User: The target is the SPbeta phage DNA nuclease, a lipoprotein from Bacillus.

Target sequence: MVDVSLDRAVDGDTIKISYNGNVDTVRYLLVDTPETKKPDSCVQPYGEDASKRNKELVSSGKLQLEFDKGDRRDKYGRLLAYVYVDGKSVQETLLKEGLARVAYIYEPNTKYIDQFRKDEQEAKSEKLSIWSRNGYVTNRGFKGCVK

Starting binder: LIEFLARLLIELGPERYARIERMADAAAKAGEGSPPSPNDPAARFLYHLMRALDRARVLRRQQ

Modelled complex:
Amino acid sequence: MVDVSLDRAVDGDTIKISYNGNVDTVRYLLVDTPETKKPDSCVQPYGEDASKRNKELVSSGKLQLEFDKGDRRDKYGRLLAYVYVDGKSVQETLLKEGLARVAYIYEPNTKYIDQFRKDEQEAKSEKLSIWSRNGYVTNRGFKGCVK
Amino acid sequence: LIEFLARLLIELGPERYARIERMADAAAKAGEGSPPSPNDPAARFLYHLMRALDRARVLRRQQ
Repeated sequence: MVDVSLDRAVDGDTIKISYNGNVDTVRYLLVDTPETKKPDSCVQPYGEDASKRNKELVSSGKLQLEFDKGDRRDKYGRLLAYVYVDGKSVQETLLKEGLARVAYIYEPNTKYIDQFRKDEQEAKSEKLSIWSRNGYVTNRGFKGCVK
Repeated sequence: LIEFLARLLIELGPERYARIERMADAAAKAGEGSPPSPNDPAARFLYHLMRALDRARVLRRQQ
């Protein structure tokens, strides 16, 4: 695990961090949150909620990254990581609160897929947040938007 | 290349820099789920732009 500082929360699944005098953008592994700002359209339900909750979490304590076995950066140069605050997984928290779905499962970057699916199912069974809207979460993302 | 682009982004001023940063973040979000391709000039452009934006955040704070 690597100790880092928060530079800026971007949205529900993306942050900027400071490390050794440099800034990097971190994209959370294995999760996807609704969009807050589509360039040409409306806001997806729970996108702002996920963004606010992520910001609260990553601002609340000691921020740490864990890398998996696969590619460390995506095609946009963003770091791919699991993120922890005071030793608690941010991805698991968002999944359990129904603010994220399990997504973008690309071997070998799949260390916590089984645990994350359990966390997702817990929120789904309780119909929390994104799961409270019938048909909203699909295997391709979040269907529709709200004005 | 990244250093040069970062300095140009700083010269645009904070308002335009912030708008470009938001546009880049949104574009990356929109392109998620697509596999990488060797001939994807839009992805290569966004790669360099995002790295330059992060570098510019460092340089701006040192001023």

Advisor: Every structure and change in binding described here is computed, not measured.

User: What's the verdict on L8R+A42E? Binder Leu8 in helix 1 and Ala42 in helix 3 make no steady target contact.

Advisor: Favourable: predicted binding improves, and this becomes the running best. Neither new residue holds a target contact either, so direct interactions don't explain the gain.

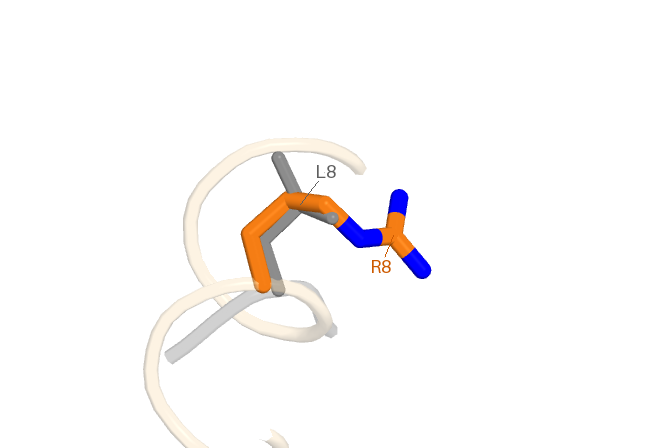
The binder's L8R site, with no target residue near enough to draw; close-ups show old side chains gray, new ones orange and target residues blue. Dashes in these pictures mark polar contacts in a single prediction; the text goes by what most predictions agree on, which may be fewer bonds.

User: Is E21L+A28S likely to make the binder stickier? In helix 2, Glu21 forms a salt bridge with target Lys16, and Ala28 rests against target Tyr76.

Advisor: No, likely far less sticky. No reliable bound arrangement emerges. Leucine cannot pair with lysine's charge, and serine brings polarity beside an aromatic ring; either could contribute.

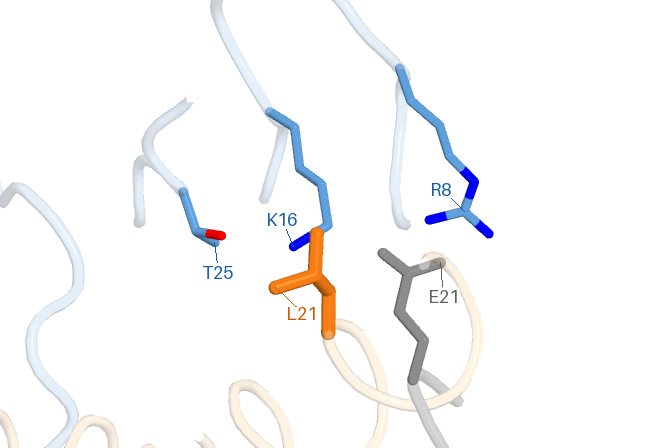
E21L overlaid on the earlier pose, with target Arg8, Lys16 and Thr25.

User: Before I order K29R+G31N+L46F, does it hurt binding? Binder Lys29 pairs with target Asp13 and Asp32, Gly31 hydrogen-bonds through its backbone to target Lys75 and Tyr76, and Leu46 touches that tyrosine.

Advisor: Yes, predicted binding suffers badly. Asn31 and Phe46 both contact target Tyr76, but Arg29 loses both salt bridges. Its broader charged group may fit poorly between the aspartates, though it isn't tested alone.

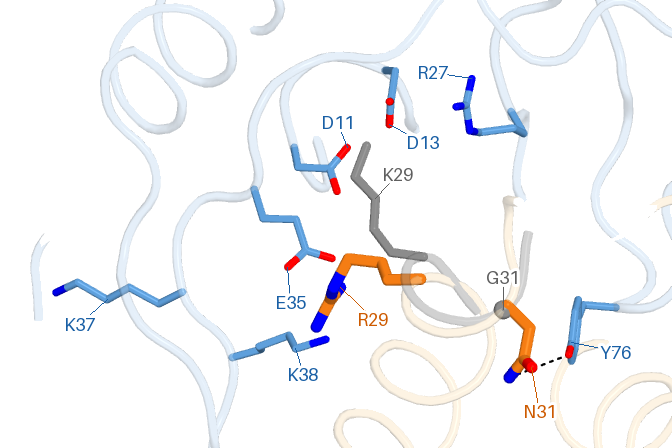
K29R and G31N, with target Asp11, Asp13, Arg27 and Tyr76.

User: Rate A27I+A28F+Y47H. Binder Ala27 grazes target Tyr76, Ala28 sits against it, and Tyr47 in helix 3 lies against target Tyr76 and Gly77.

Advisor: Very harmful, most likely. The new residues keep those contacts, and His47 adds a hydrogen bond to target Tyr76's backbone. However, binder Glu21 leaves target Lys16 for Arg8, suggesting that the added bulk displaces helix 2.

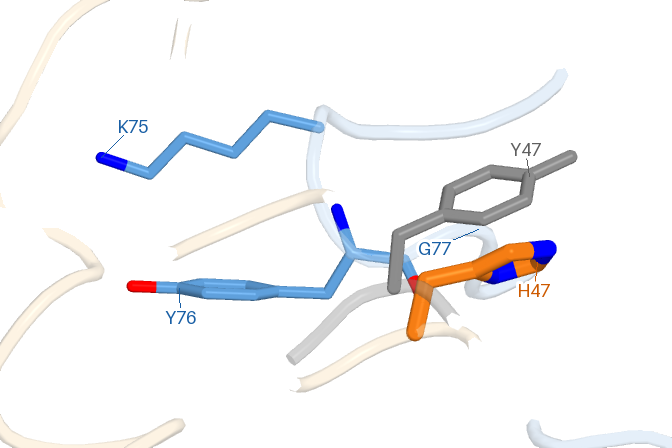
Y47H, with target Lys75, Tyr76 and Gly77.

User: Is A28P+E32L likely to be harmful? Binder Ala28 contacts target Tyr76, while Glu32 pairs with target Arg27 and Arg78 and touches Tyr104.

Advisor: Yes, likely very harmful. Leu32 nestles against target Leu80, Tyr104 and Tyr106, but cannot form salt bridges. Pro28 touches target Tyr76 and Arg78, yet proline tends to distort helices. Both are plausible costs.

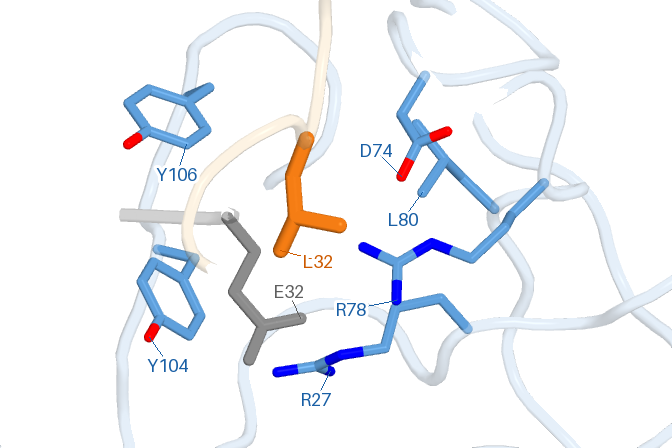
E32L with the old binder overlaid on the new pose, showing target Arg27, Arg78, Leu80, Tyr104 and Tyr106.

User: Does L46F+D54M favour or disfavour binding? In helix 3, Leu46 touches target Tyr76; Asp54 pairs with target Lys16 and hydrogen-bonds to Thr25's side chain and backbone.

Advisor: It disfavours binding in the model. Phe46 keeps the tyrosine contact. Met54 lies against the target strands but loses the salt bridge and hydrogen bonds, suggesting that filling the space is not enough.

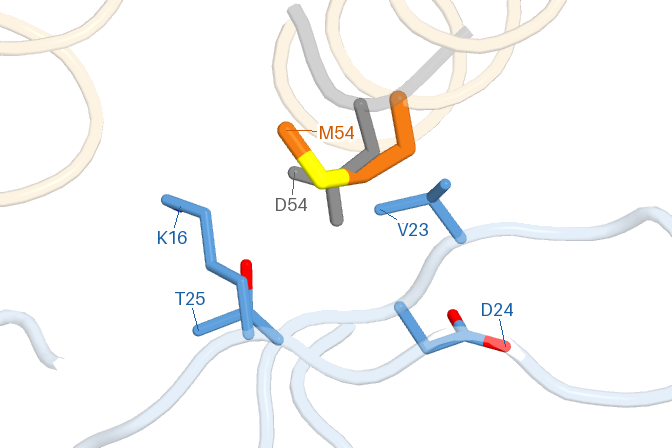
D54M, with target Lys16, Val23, Asp24 and Thr25.

User: What's the verdict on A28K+D54P? Binder Ala28 adjoins target Tyr76, and Asp54 holds target Lys16 and Thr25.

Advisor: Very unfavourable, with far weaker predicted binding and no dependable docking. Proline removes the carboxylate and may kink helix 3, while lysine puts a long, positive side chain near target Arg78.

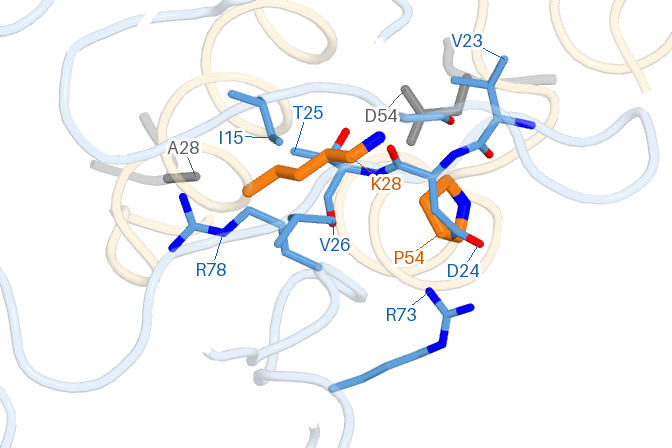
D54P and A28K overlaid on the earlier pose, with target Val23, Asp24, Thr25, Arg73 and Arg78.

User: Is G31N+Y47K likely to be stickier? Binder Gly31's backbone bonds to target Lys75 and Tyr76, and Tyr47 covers target Tyr76 and Gly77.

Advisor: No, likely less sticky. Asn31 keeps only the bond to target Lys75. Lys47 touches the same residues as before, but a flexible, positive chain may suit this basic loop less well than a flat ring.

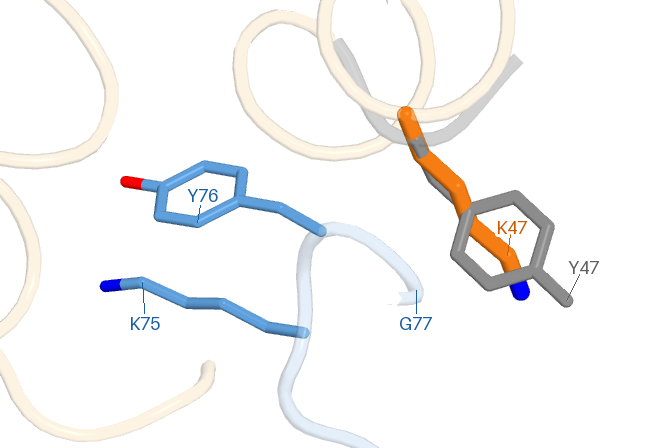
Y47K, with target Lys75, Tyr76 and Gly77.

User: Would S34Y+Y47F+R61D hurt binding? Binder Ser34's backbone bonds to target Lys75, Tyr47 meets target Tyr76 and Gly77, and Arg61 pairs with target Asp7 and hydrogen-bonds to Ser18.

Advisor: Yes, binding is predicted to suffer greatly. Tyr34 and Phe47 preserve their contacts, whereas Asp61 loses both of its own and faces target Asp7 with a like charge. That repulsion is the clearest suspect.

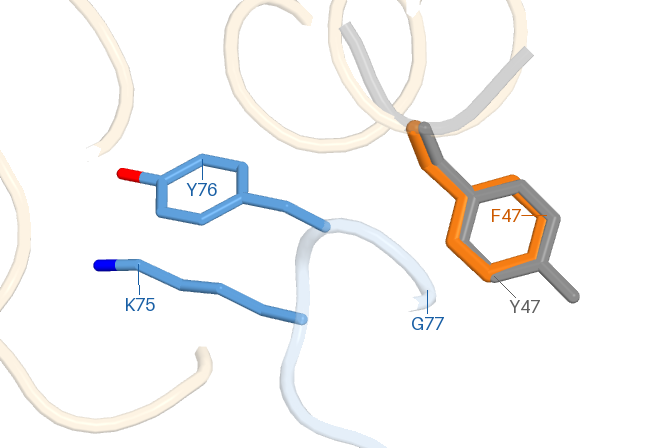
Y47F, with target Lys75, Tyr76 and Gly77.

User: Rate D25I+D54R. Binder Asp25 in helix 2 touches target Val10, and Asp54 engages target Lys16 and Thr25.

Advisor: Severely harmful, most likely, and the model finds no convincing complex. The mutations remove two acids facing target Arg8 and Lys16 and add a positive charge, which probably spoils the electrostatic match.

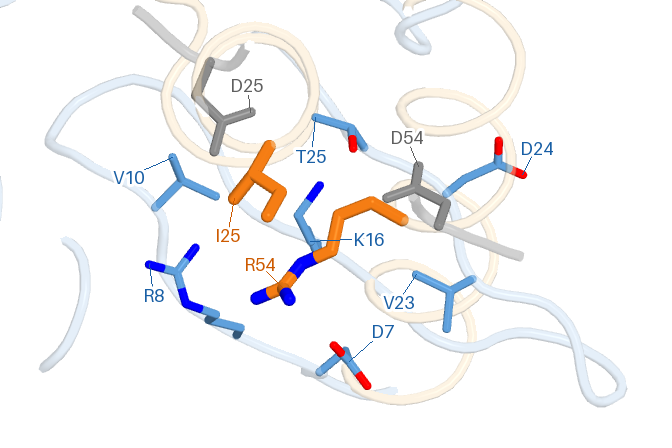
D54R and D25I overlaid on the earlier pose, with target Arg8, Val10, Lys16 and Thr25.

User: Is R51N+R61H likely to be harmful? Binder Arg51 touches target Gly77 near the like-charged Arg73, and Arg61 reaches target Asp7 and Ser18.

Advisor: Yes, likely very harmful. Asn51 only brushes target Tyr76, and His61 scarcely reaches target Asp7. Any relief from repulsion seems outweighed by the contacts these shorter side chains give up.

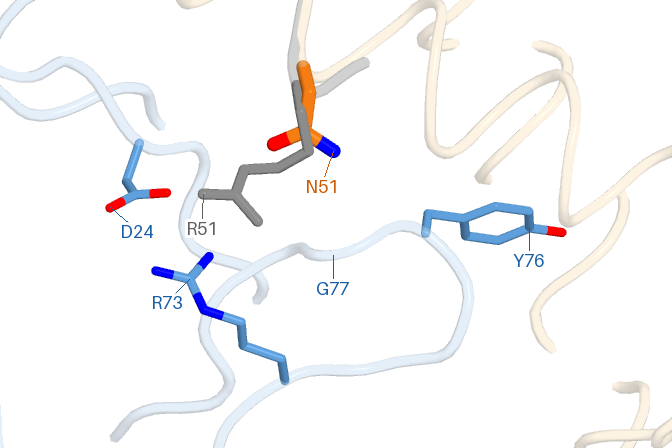
R51N, with target Asp24, Arg73, Tyr76 and Gly77.

User: Comment on whether S34I+D54E favours binding. Binder Ser34 bonds to target Lys75 through its backbone, and Asp54 links target Lys16 and Thr25.

Advisor: Predicted binding is about the same, so the running best stays. Ile34 keeps the backbone bond. Glu54 loses the salt bridge but still hydrogen-bonds to target Thr25, hinting that those bonds matter more here.

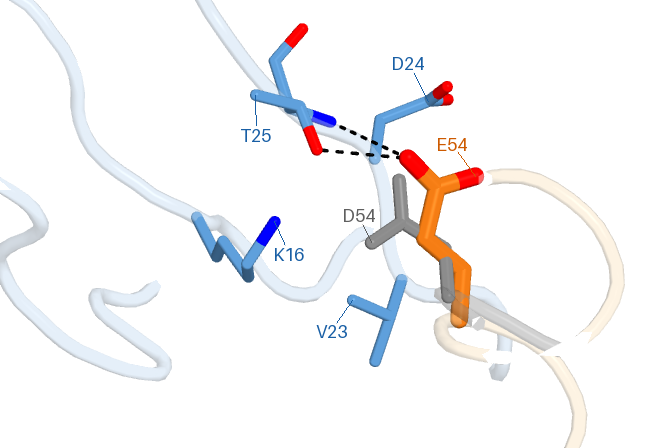
D54E, with target Lys16, Val23, Asp24 and Thr25.

User: What's the verdict on K29Y+M50K+R55H? Binder Lys29 pairs with target Asp13 and Asp32, Met50 leans on target Arg78, and Arg55 skims target Asn22.

Advisor: Strongly unfavourable for predicted binding, with no trustworthy placement on the target. Tyrosine cannot balance the aspartates, and Lys50 would bring positive charge beside an arginine. Their separate effects are unknown.

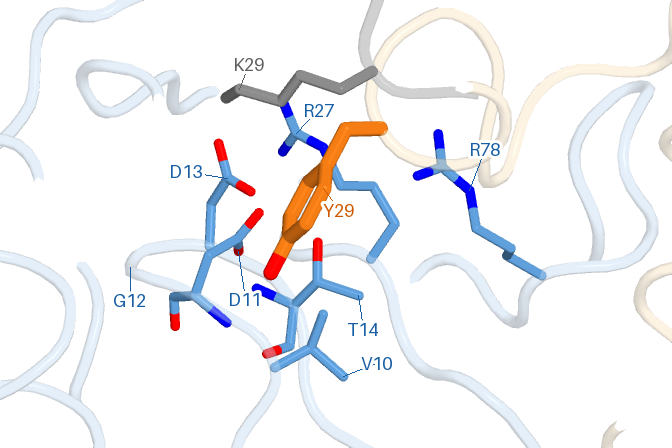
K29Y overlaid on the earlier pose, with target Asp11, Asp13, Arg27 and Arg78.

User: Is D25E+D54Q+V58S likely to be stickier? Binder Asp25 touches target Val10, Asp54 holds target Lys16 and Thr25, and Val58 covers target Gly21, Asn22 and Val23.

Advisor: No, likely much less sticky, and the binding position becomes uncertain. Glutamine can hydrogen-bond but lacks the acid's charge, and serine offers less nonpolar surface than valine. These losses may add up.

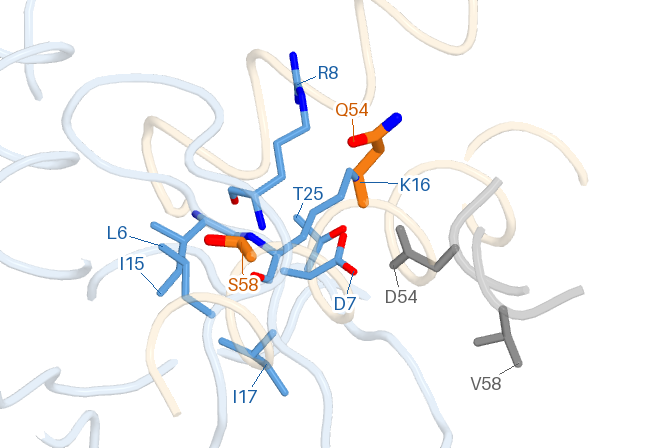
D54Q and V58S overlaid on the earlier pose, with target Asp7, Arg8, Lys16 and Thr25.

User: Before I order R51K+R57E, does it hurt binding? Binder Arg51 touches target Gly77; Arg57 pairs with target Asp7 and lies against Arg8, Lys16 and Val23.

Advisor: Yes, predicted binding suffers. Lys51 gains a salt bridge to target Asp24, and Glu57 gains one to target Arg8. But Glu57 now sits near the negative target Asp7, and both positions lose packing, which may outweigh the new pairs.

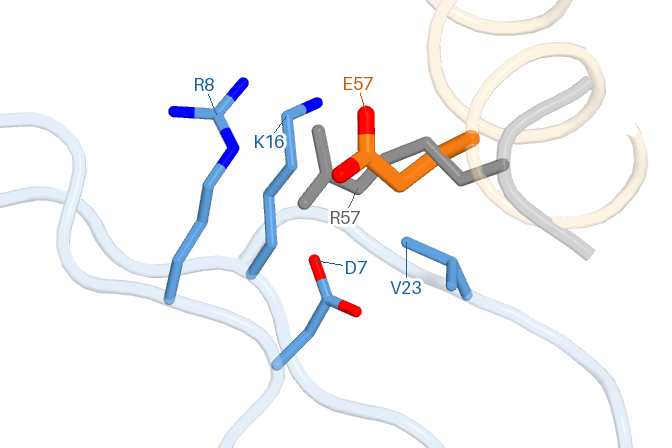
R57E, with target Asp7, Arg8, Lys16 and Val23.

User: Rate S34D+M50I. Binder Ser34's backbone bonds to target Lys75, and Met50 rests on target Arg78.

Advisor: Beneficial, most likely, making this the running best. Asp34 only grazes target Lys75, and Ile50 lightly touches target Thr25, Tyr76 and Arg78, so contacts don't explain it. Extra negative charge near the basic loop might help.

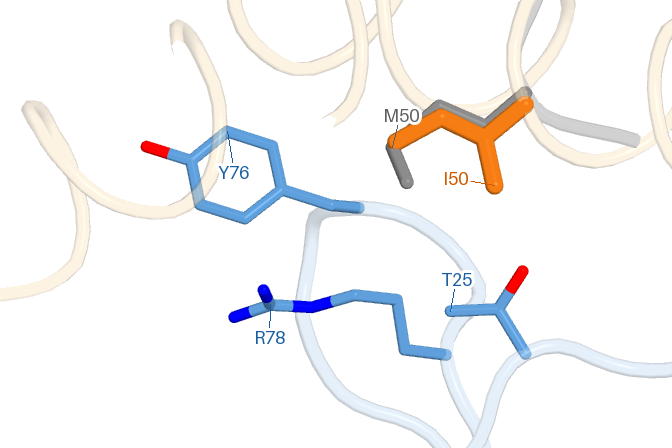
M50I, with target Thr25, Tyr76 and Arg78.

User: Is Y17M+P35N+A43V likely to be harmful? Binder Tyr17 has no steady target contact, Pro35 in the loop brushes target Lys75, and Ala43 touches target Lys75 and Tyr76.

Advisor: No, likely beneficial, and it becomes the running best. Asn35 and the backbone of binder Pro36 now hydrogen-bond to target Lys75. Val43 keeps alanine's contacts with more nonpolar surface, while Met17 stays off the interface. A better grip on the target loop is plausible, but no mutation is isolated.

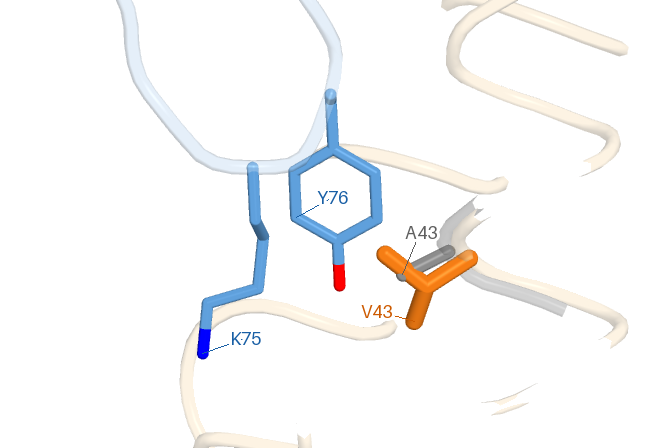
A43V, with target Lys75 and Tyr76.

User: Does A28S+E32L favour or disfavour binding? Binder Ala28 touches target Tyr76, and Glu32 pairs with target Arg27 and Arg78 beside Tyr104.

Advisor: It strongly disfavours predicted binding. Ser28 adds a hydrogen bond to target Arg78, and Leu32 still touches target Tyr104. However, both salt bridges at position 32 vanish, as do binder Asp25's to target Arg8 and Lys16. One hydrogen bond probably cannot compensate.

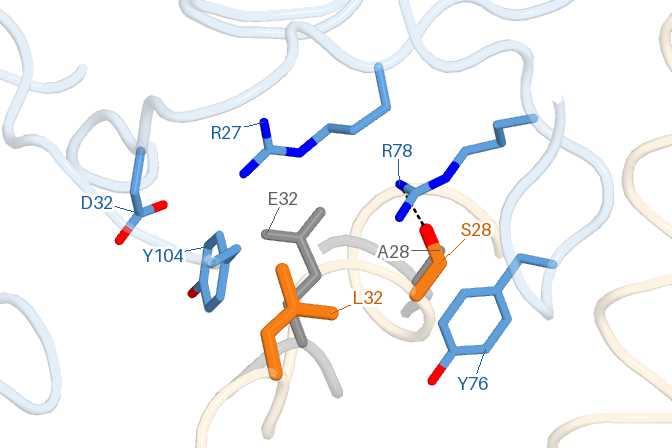
E32L and A28S, with target Arg27, Asp32, Tyr76, Arg78 and Tyr104.

User: Which design is best overall?

Advisor: The one carrying L8R+Y17M+S34D+P35N+A42E+A43V+M50I. It has a confidently modelled interface and is predicted to bind far better than the starting binder.

Its sequence is: LIEFLARRLIELGPERMARIERMADAAAKAGEGDNPSPNDPEVRFLYHLIRALDRARVLRRQQ

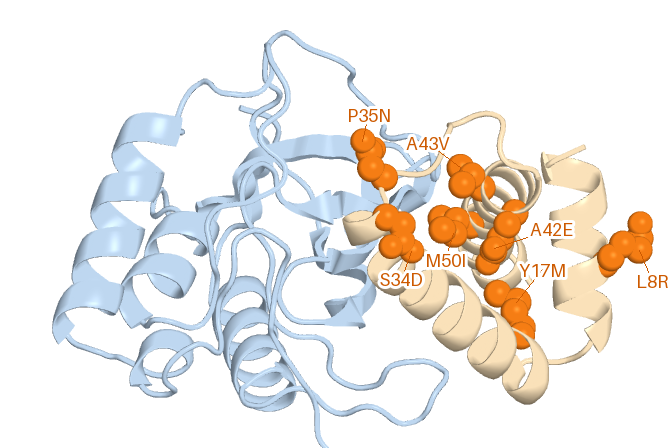
The whole final complex, with the target pale blue, the binder pale orange and side chains that differ from the start as orange spheres.

User: What does this target want from a binder?

Advisor: The predictions favour matched charges along both contacting helices, though the mutations come in groups, so individual preferences are inferred. On binder helix 2, that means acids at 21 and 25 for target Lys16 and Arg8, Lys29 for target Asp13 and Asp32, and Glu32 for target Arg27 and Arg78. On helix 3, it means aspartate or glutamate at 54 for target Thr25, arginines at 57 and 61 for target Asp7, and nonpolar Val58 against target Val23.

Around the target's Lys75 to Gly77 loop, they favour small binder residues Ala28 and Gly31, packing from Val43, Leu46, Tyr47 and Arg51, and hydrogen bonds from Asn35 and the Pro36 backbone. Binder position 34 tolerates varied side chains, and isoleucine appears acceptable at 50.

They weigh against removing or reversing the paired charges, placing proline within these helices, and replacing binder Ala28. The predicted gains all come from mutants that leave the main charged residues in place and alter the edges of the interface or positions beyond it.